# A helical minibinder on a PknH-like extracellular domain

The starting design is a 68-residue minibinder that lays its third helix across a mycobacterial PknH-like extracellular domain-containing protein.

Target: MLAPVDLVNTLLSTTGIVVDRTTAEMSEPAPGNTLSDDGCLGALIGFQGPTYKNSGYTAMLAELMEKPQSKPGYVVVQGAVIFASADQARAFVTAQAEQWRTCAGRTVTQVNKGATSTWTFREISGNPPDIALQHTLANSPVVCQHVIHAVSNVVIDVNACAPGIINQARQIANQMATRIPA

Starting binder: MNFEGMSFLEKEREILIEQVRENPKISPRLRKRLIKILESAPDDAESEEELFSLLAMIRFRLFFFDEF

Here is the predicted structure of the unmutated complex.
């Protein structure tokens, strides 16, 4: 189901990306870590508990990959979120597409104990059940792409951040889609 | 970035080090690795843009499964 780490290194034109951890639980935001528009949390970051709450998902598995060295911006999270039916998986992506449209072209600020990071969303590409959105960090060459894609009863959720990202998160998501039984 | 900007980034780095040290949700292995990266960052970063990016990307990384 998940893309092999060697393929991820190849797609990102680099070496040294390794699997750091695997989890079966959604990520939960801390109260002291705020976003200037909470409605854009799911557009910015995958696997967030508030985003998937009441979606009907029944299980998930995510794998976080990164370079162990201090090079900035090589983060990949790939995972699958299981729904009871294909209709529920597609409905999730349709609802997220509506939410992401309110964020496209806008800037959001993440604040944590006085430290700020400013992210600007690009334009959405694709349509439900397969959408992608880039976001860029102010004063940084790092680009991130966030992709969600419903295949059967599975939502594929991929976040890829690196210098020079163009469409690599979608390439990872496409590889994952080929590994899901029809 | 001017001297005041570098002082600001150093304050942000020190705050992030403290957060990583004291967060019980971060595994011991990840904590040790992040602290090493953060402590060496002034020597390893070749520009203030690179240091800023490193700090911001560590913060973004912690949004995945290690938030506090």
């Amino acid at each position: 189901m998940l893309a092999p780490v060697d393929l991820v290194n190849t797609l990102l034109s680099t070496t040294g990306i390794v699997v750091d951890r695997t989890t079966a639980e959604m990520s939960e935001p801390a109260p002291g870590n705020t976003l200037s528009d909470d409605g854009c949390l799911g557009a910015l970051i995958g696997f967030q508990g508030p985003t998937y709450k009441n979606s009907g998902y029944t299980a998930m598995l995510a794998e976080l990959m990164e370079k162990p060295q201090s090079k900035p911006g090589y983060v990949v999270v790939q995972g699958a979120v299981i729904f009871a039916s294909a209709d529920q998986a597609r409905a999730f992506v349709t609802a997220q597409a509506e939410q992401w449209r309110t964020c496209a072209g806008r800037t959001v600020t993440q604040v944590n104990k006085g430290a700020t990071s400013t992210w600007t969303f690009r334009e959405i590409s694709g349509n439900p059940p397969d959408i992608a959105l880039q976001h860029t960090l102010a004063n940084s060459p790092v680009v991130c792409q966030h992709v969600i894609h419903a295949v059967s009863n599975v939502v594929i959720d991929v976040n890829a951040c690196a210098p020079g990202i163009i469409n690599q998160a979608r390439q990872i998501a496409n590889q994952m889609a080929t590994r899901i039984p029809a | 970035m001017n001297f005041e900007g570098m002082s600001f980034l150093e304050k942000e780095r020190e705050i992030l080090i403290e957060q990583v040290r004291e967060n019980p949700k971060i595994s011991p292995r990840l904590r040790k690795r992040l602290i090493k990266i953060l402590e060496s960052a002034p020597d390893d970063a070749e520009s203030e843009e690179e240091l800023f990016s490193l700090l911001a990307m560590i913060r973004f990384r912690l949004f995945f499964f290690d938030e506090f």

Binder M57 and F60 rest on a largely apolar patch that includes target V75, W119 and C161, and the C-terminal tail continues over target I45, F47 and V77. The first two helices touch the edges. All structures and effects described here come from computation, not experiment.

## The third helix and its flanks

The first variant is S53T/R61I. Binder S53 touches target P72 and hydrogen-bonds to S140, while binder R61 forms salt bridges with target D20 and E66, close to the like-charged R21. The interface is predicted to bind better, making this the current lead. T53 preserves the serine's contacts and I61 packs on target V75. Added apolar packing and less repulsion may outweigh the lost salt bridges, though neither substitution is tested alone.

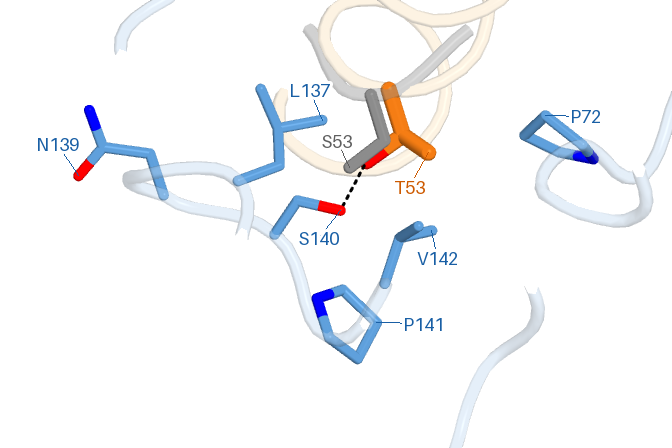
S53T near target P72 and S140, with the old side chain gray, the new one orange and target residues blue. Dashes in these pictures mark polar contacts in a single prediction; the text goes by what most predictions agree on, which may be fewer bonds.

In A56E/F68L, binder A56 starts against target L137 and F68 has no steady contact. This likely makes a far looser binder than the current lead. E56 hydrogen-bonds to target S117 and L68 grazes R21, while binder R59 leaves target Q110 and N112. A carboxylate may sit poorly beside the leucine.

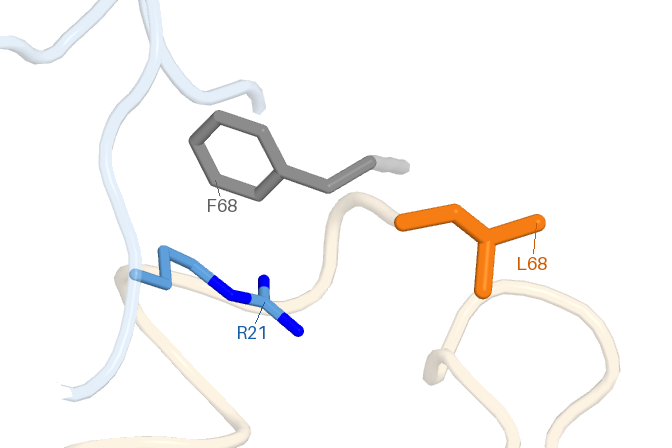
F68L near target R21, with the old binder superposed on the new pose.

M57A shortens a binder side chain lying on target V75, V142 and C161. It makes for a much worse predicted binder, with no reliable docking arrangement. Alanine presumably leaves this hydrophobic hollow unfilled.

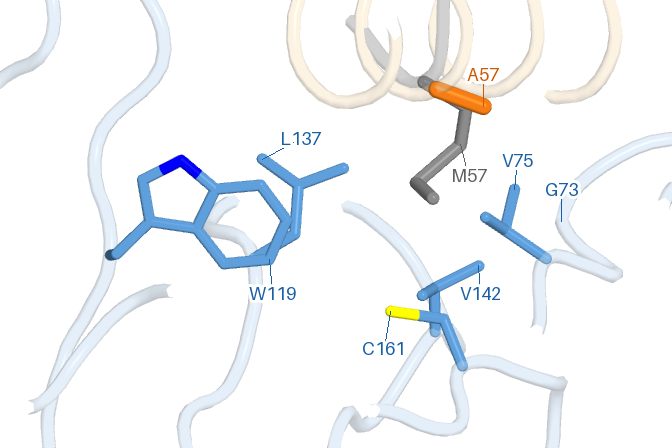
M57A among target V75, V142 and C161.

Q19K/D66N alters binder Q19, which hydrogen-bonds to target N112 and touches K113, and binder D66, which rests on target A30. The modelled interaction weakens. K19 retains the hydrogen bond but loses target K113, perhaps through repulsion, and N66 only skims the surface.

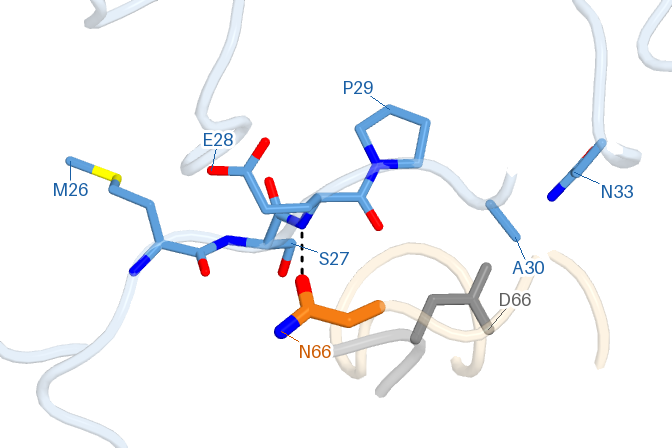
D66N beside target S27, E28 and A30.

With E50W/F52I, binder E50 initially brushes target K71 and P72, and F52 covers L137 and N139. The variant is expected to grip about as tightly as the current lead, which stays. W50 settles on target P72 while I52 loses L137, so small gains and losses may cancel.

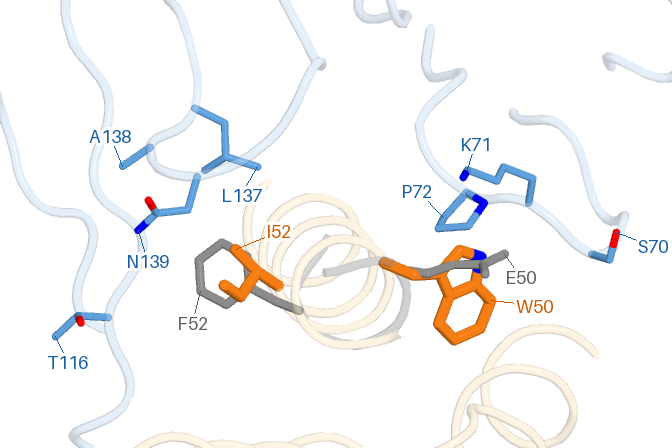
E50W/F52I near target K71, P72, L137 and N139.

## The end of the third helix and the periphery

I37V/F63H changes binder I37, lying along target P68 to S70, and binder F63, packed against target N33, L41, I45 and Q110. The pair is classed as strongly affinity-reducing in the prediction. V37 loses target P68, and H63 hydrogen-bonds to N33 but gives up L41 and Q110. Either loss of packing could contribute.

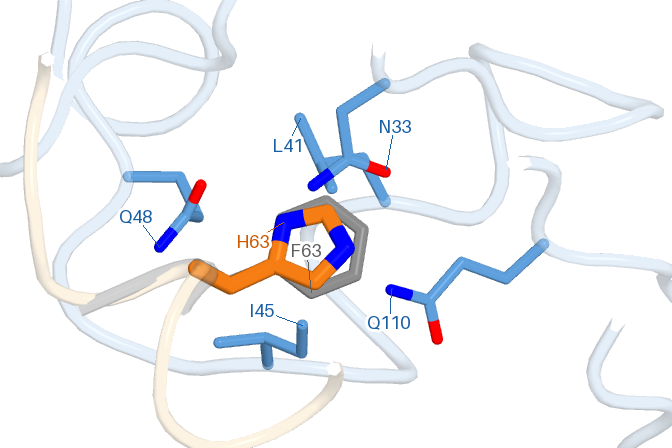
F63H near target N33, L41, I45 and Q110.

E49M/F63Q replaces the same phenylalanine along with binder E49, which touches target P141. The interface is predicted to bind far worse. No trustworthy pose emerges, so there are no new contacts to apportion the blame.

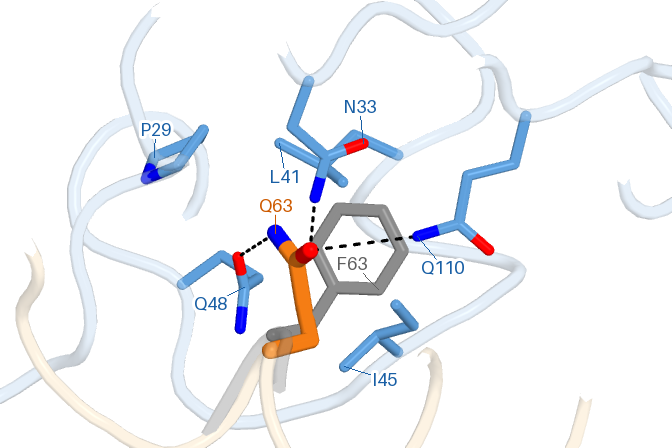
F63Q near target N33, L41 and I45.

In M1A/I15R, binder M1 has no stable contact and I15 just reaches target K113. The result is likely a looser binder. A1 stays clear of the target and R15 still grazes K113. Like charges might repel, but the contacts explain little.

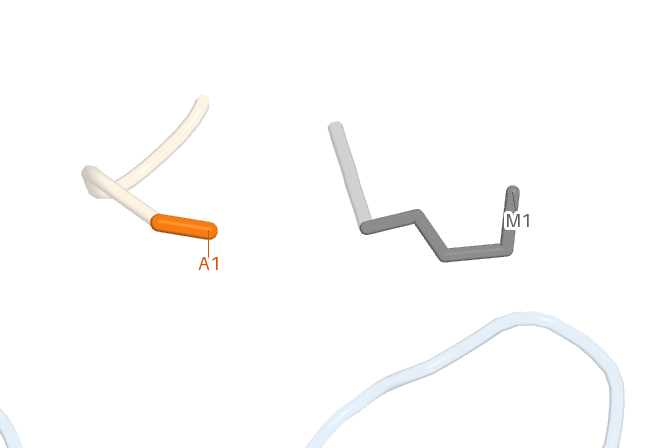
M1A, with the old binder superposed on the new pose and no target residue close enough to draw.

## The tail and the polar rim

F8M/D66F takes binder F8, which has no steady partner, and D66, which lies on target A30. It makes for a better predicted binder and becomes the current lead. M8 remains out of contact, whereas F66 packs on target R21 and L64, and binder F65 gains a backbone hydrogen bond to target R21. The new ring is the likelier cause, although it is not isolated.

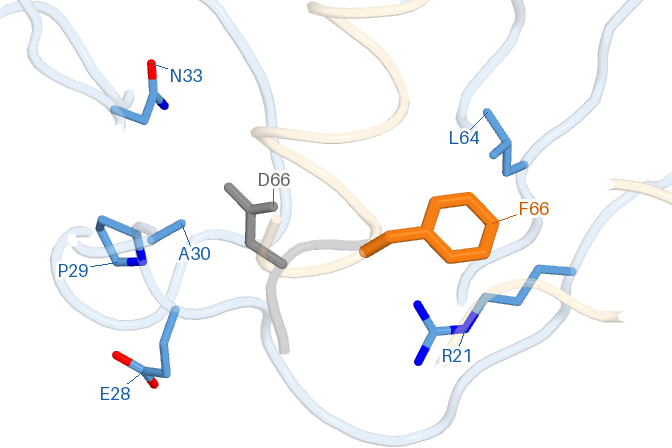
D66F near target R21, A30 and L64.

Next is R33Y/F64Y. Binder R33 pairs with target D20 and E66 and touches P68, while binder F64 now sits on target L41, L44, I45 and Q110. The computed interaction is essentially unaltered, and the current lead stands. Y33 keeps target P68 without the salt bridges, and Y64 packs only on I45. A flat result could conceal opposing effects.

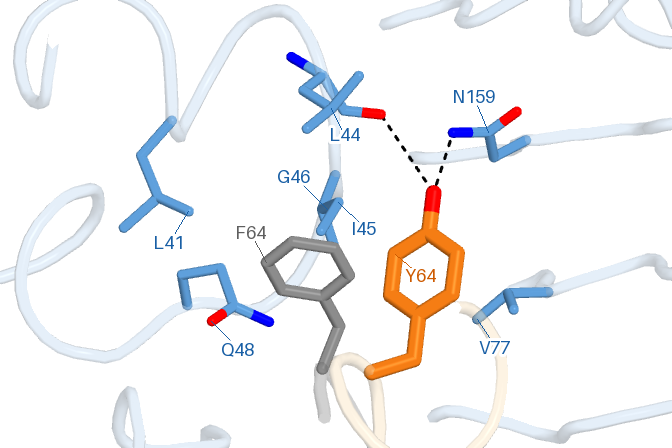
F64Y near target L41, L44 and I45.

A56S adds a hydroxyl where the binder meets target L137. The variant is expected to hold about as tightly as the current lead and is not adopted. Serine keeps the contact, suggesting that a small polar group fits here.

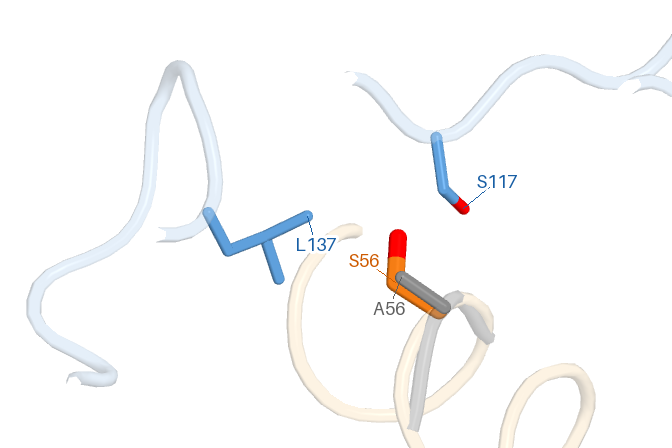
A56S beside target S117 and L137.

E50Y/E67D changes binder E50, salt-bridged to target K71, and E67, which touches target S27 and hydrogen-bonds to the E28 backbone. The prediction is affinity-neutral, so neither is kept. Y50 moves onto target P72, possibly compensating for the salt bridge, while D67 has only glancing contacts.

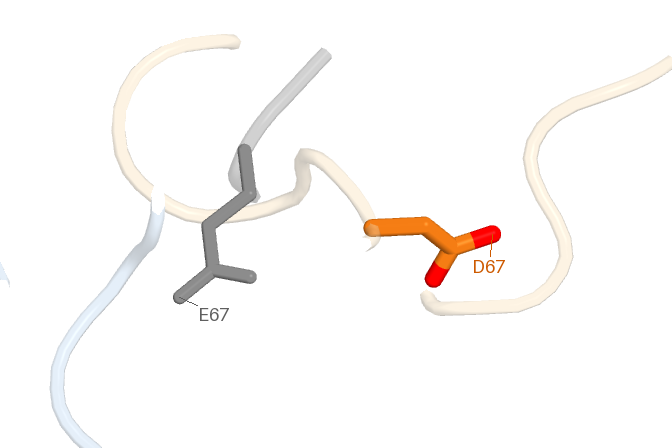
E67D, with the old binder superposed on the new pose and no target residue near enough to show.

In E49M/F66V, binder E49 starts on target P141 and binder F66 on target R21 and L64. The interface is predicted to bind worse. M49 keeps its contact, but V66 falls back to target A30, where the aspartate lay. Valine probably lacks the ring's reach.

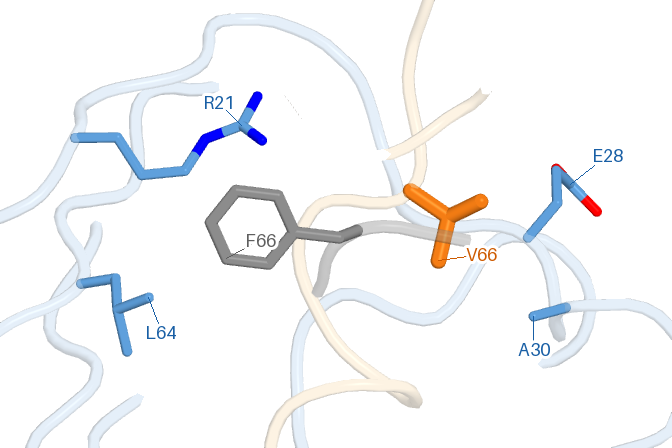
F66V near target R21, A30 and L64.

F64Y now comes alone, replacing the ring on target L41, L44, I45 and Q110. It likely makes a tighter binder, and becomes the current lead. Y64 retains that packing, adds target P29 and Q48, and hydrogen-bonds to N33. The hydroxyl seems to suit the polar border of this patch, and the comparison suggests that R33Y cancelled the benefit earlier.

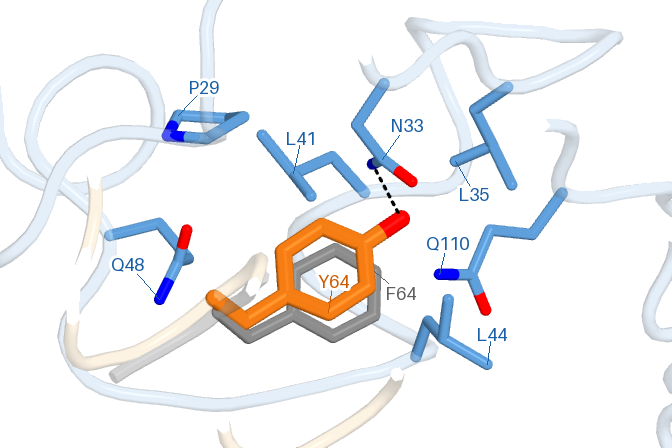
F64Y among target P29, N33, L41 and Q110.

## The face around target Q110 and S117

E50M/F63H replaces binder E50, now just brushing target K71 and P72, and F63, now on target A30, N33 and N112. Predicted binding is about unchanged, and the current lead remains. M50 packs on target K71 and P72, and H63 hydrogen-bonds to N33 and Q110. The earlier loss with histidine may therefore have depended on I37V or on how the tail then sat.

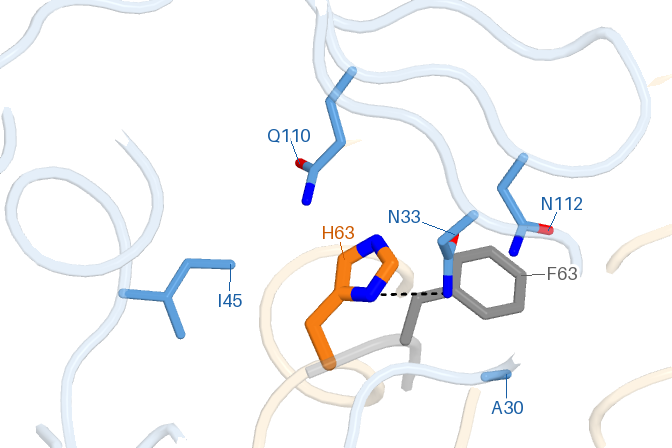
F63H near target N33, I45 and Q110.

F52H/F63S removes the binder ring on target L137, N139 and S140 along with the one on A30, N33 and N112. The modelled interaction strengthens, and this becomes the current lead. H52 hydrogen-bonds to the backbone of target A138, and S63 to target Q110. Both sites have polar partners that may reward hydrogen bonding over bulk, though the credit cannot be divided.

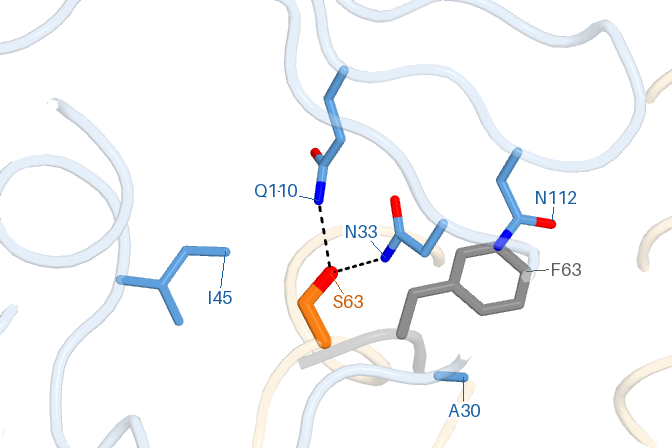
F63S near target N33, Q110 and N112.

R59A truncates a binder arginine that lies on target A115 and hydrogen-bonds to S117. The variant is expected to grip far more loosely. A59 hardly reaches the target, and binder Q19 loses its hydrogen bond to target N112. The arginine appears to anchor this edge.

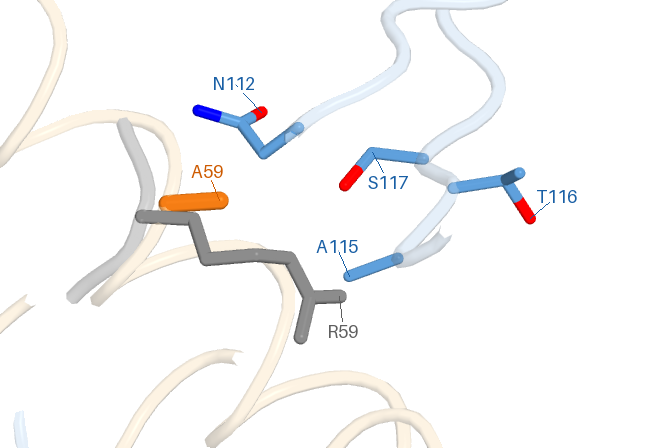
R59A near target N112, A115 and S117.

In E67I/F68H, binder E67 begins with light contact to target E28 and A30, and F68 rests on target N112. The pair is predicted to be strongly affinity-reducing. I67 shifts to target E25 and H68 to E28, while binder K25 loses its backbone hydrogen bond to target R21. A displaced tail may be responsible.

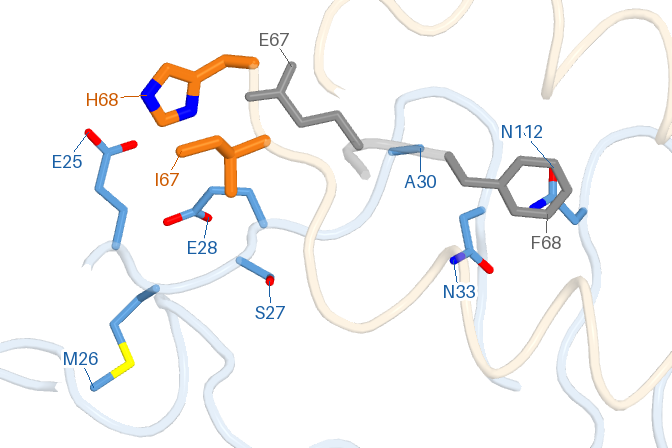
E67I/F68H near target E25, E28 and N112.

## What the target wants

The best design carries F8M/F52H/S53T/R61I/F63S/F64Y/D66F and is predicted to bind far better than the start, with a confidently modelled interface.

Final binder: MNFEGMSMLEKEREILIEQVRENPKISPRLRKRLIKILESAPDDAESEEELHTLLAMIRFILSYFFEF

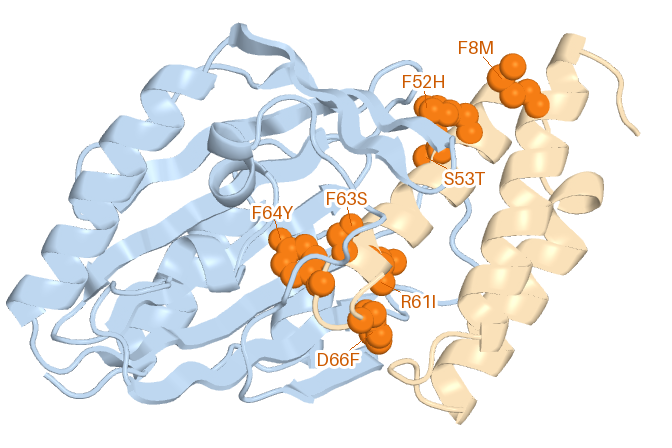
The final complex, with the target pale blue, the binder pale orange and side chains that differ from the start as orange spheres.

The predictions favor a hydrophobic center: a long side chain at binder 57 for target V75, V142 and C161, accompanied by F60 and I61. Binder 59 should keep an arginine reaching target S117. Those at 57 and 59 are the clearest requirements, since alanine alone at either is very costly.

In the tail, they favor tyrosine at binder 64 and phenylalanine at 66, flanking F65. The tail's placement varies between models: in the final one, Y64 packs on target I45, F47, L64 and V77 and hydrogen-bonds to G46 and N159, so its exact partners are less certain than its benefit.

At the rim, the favored design offers hydrogen bonds from binder H52, T53 and S63, and keeps R33 against target D20 and E66. Binder 56 is best kept small, while 50 appears permissive. On the weaker evidence of paired substitutions, avoid positive charge facing target K113, a short side chain at binder 66 and replacement of binder F68.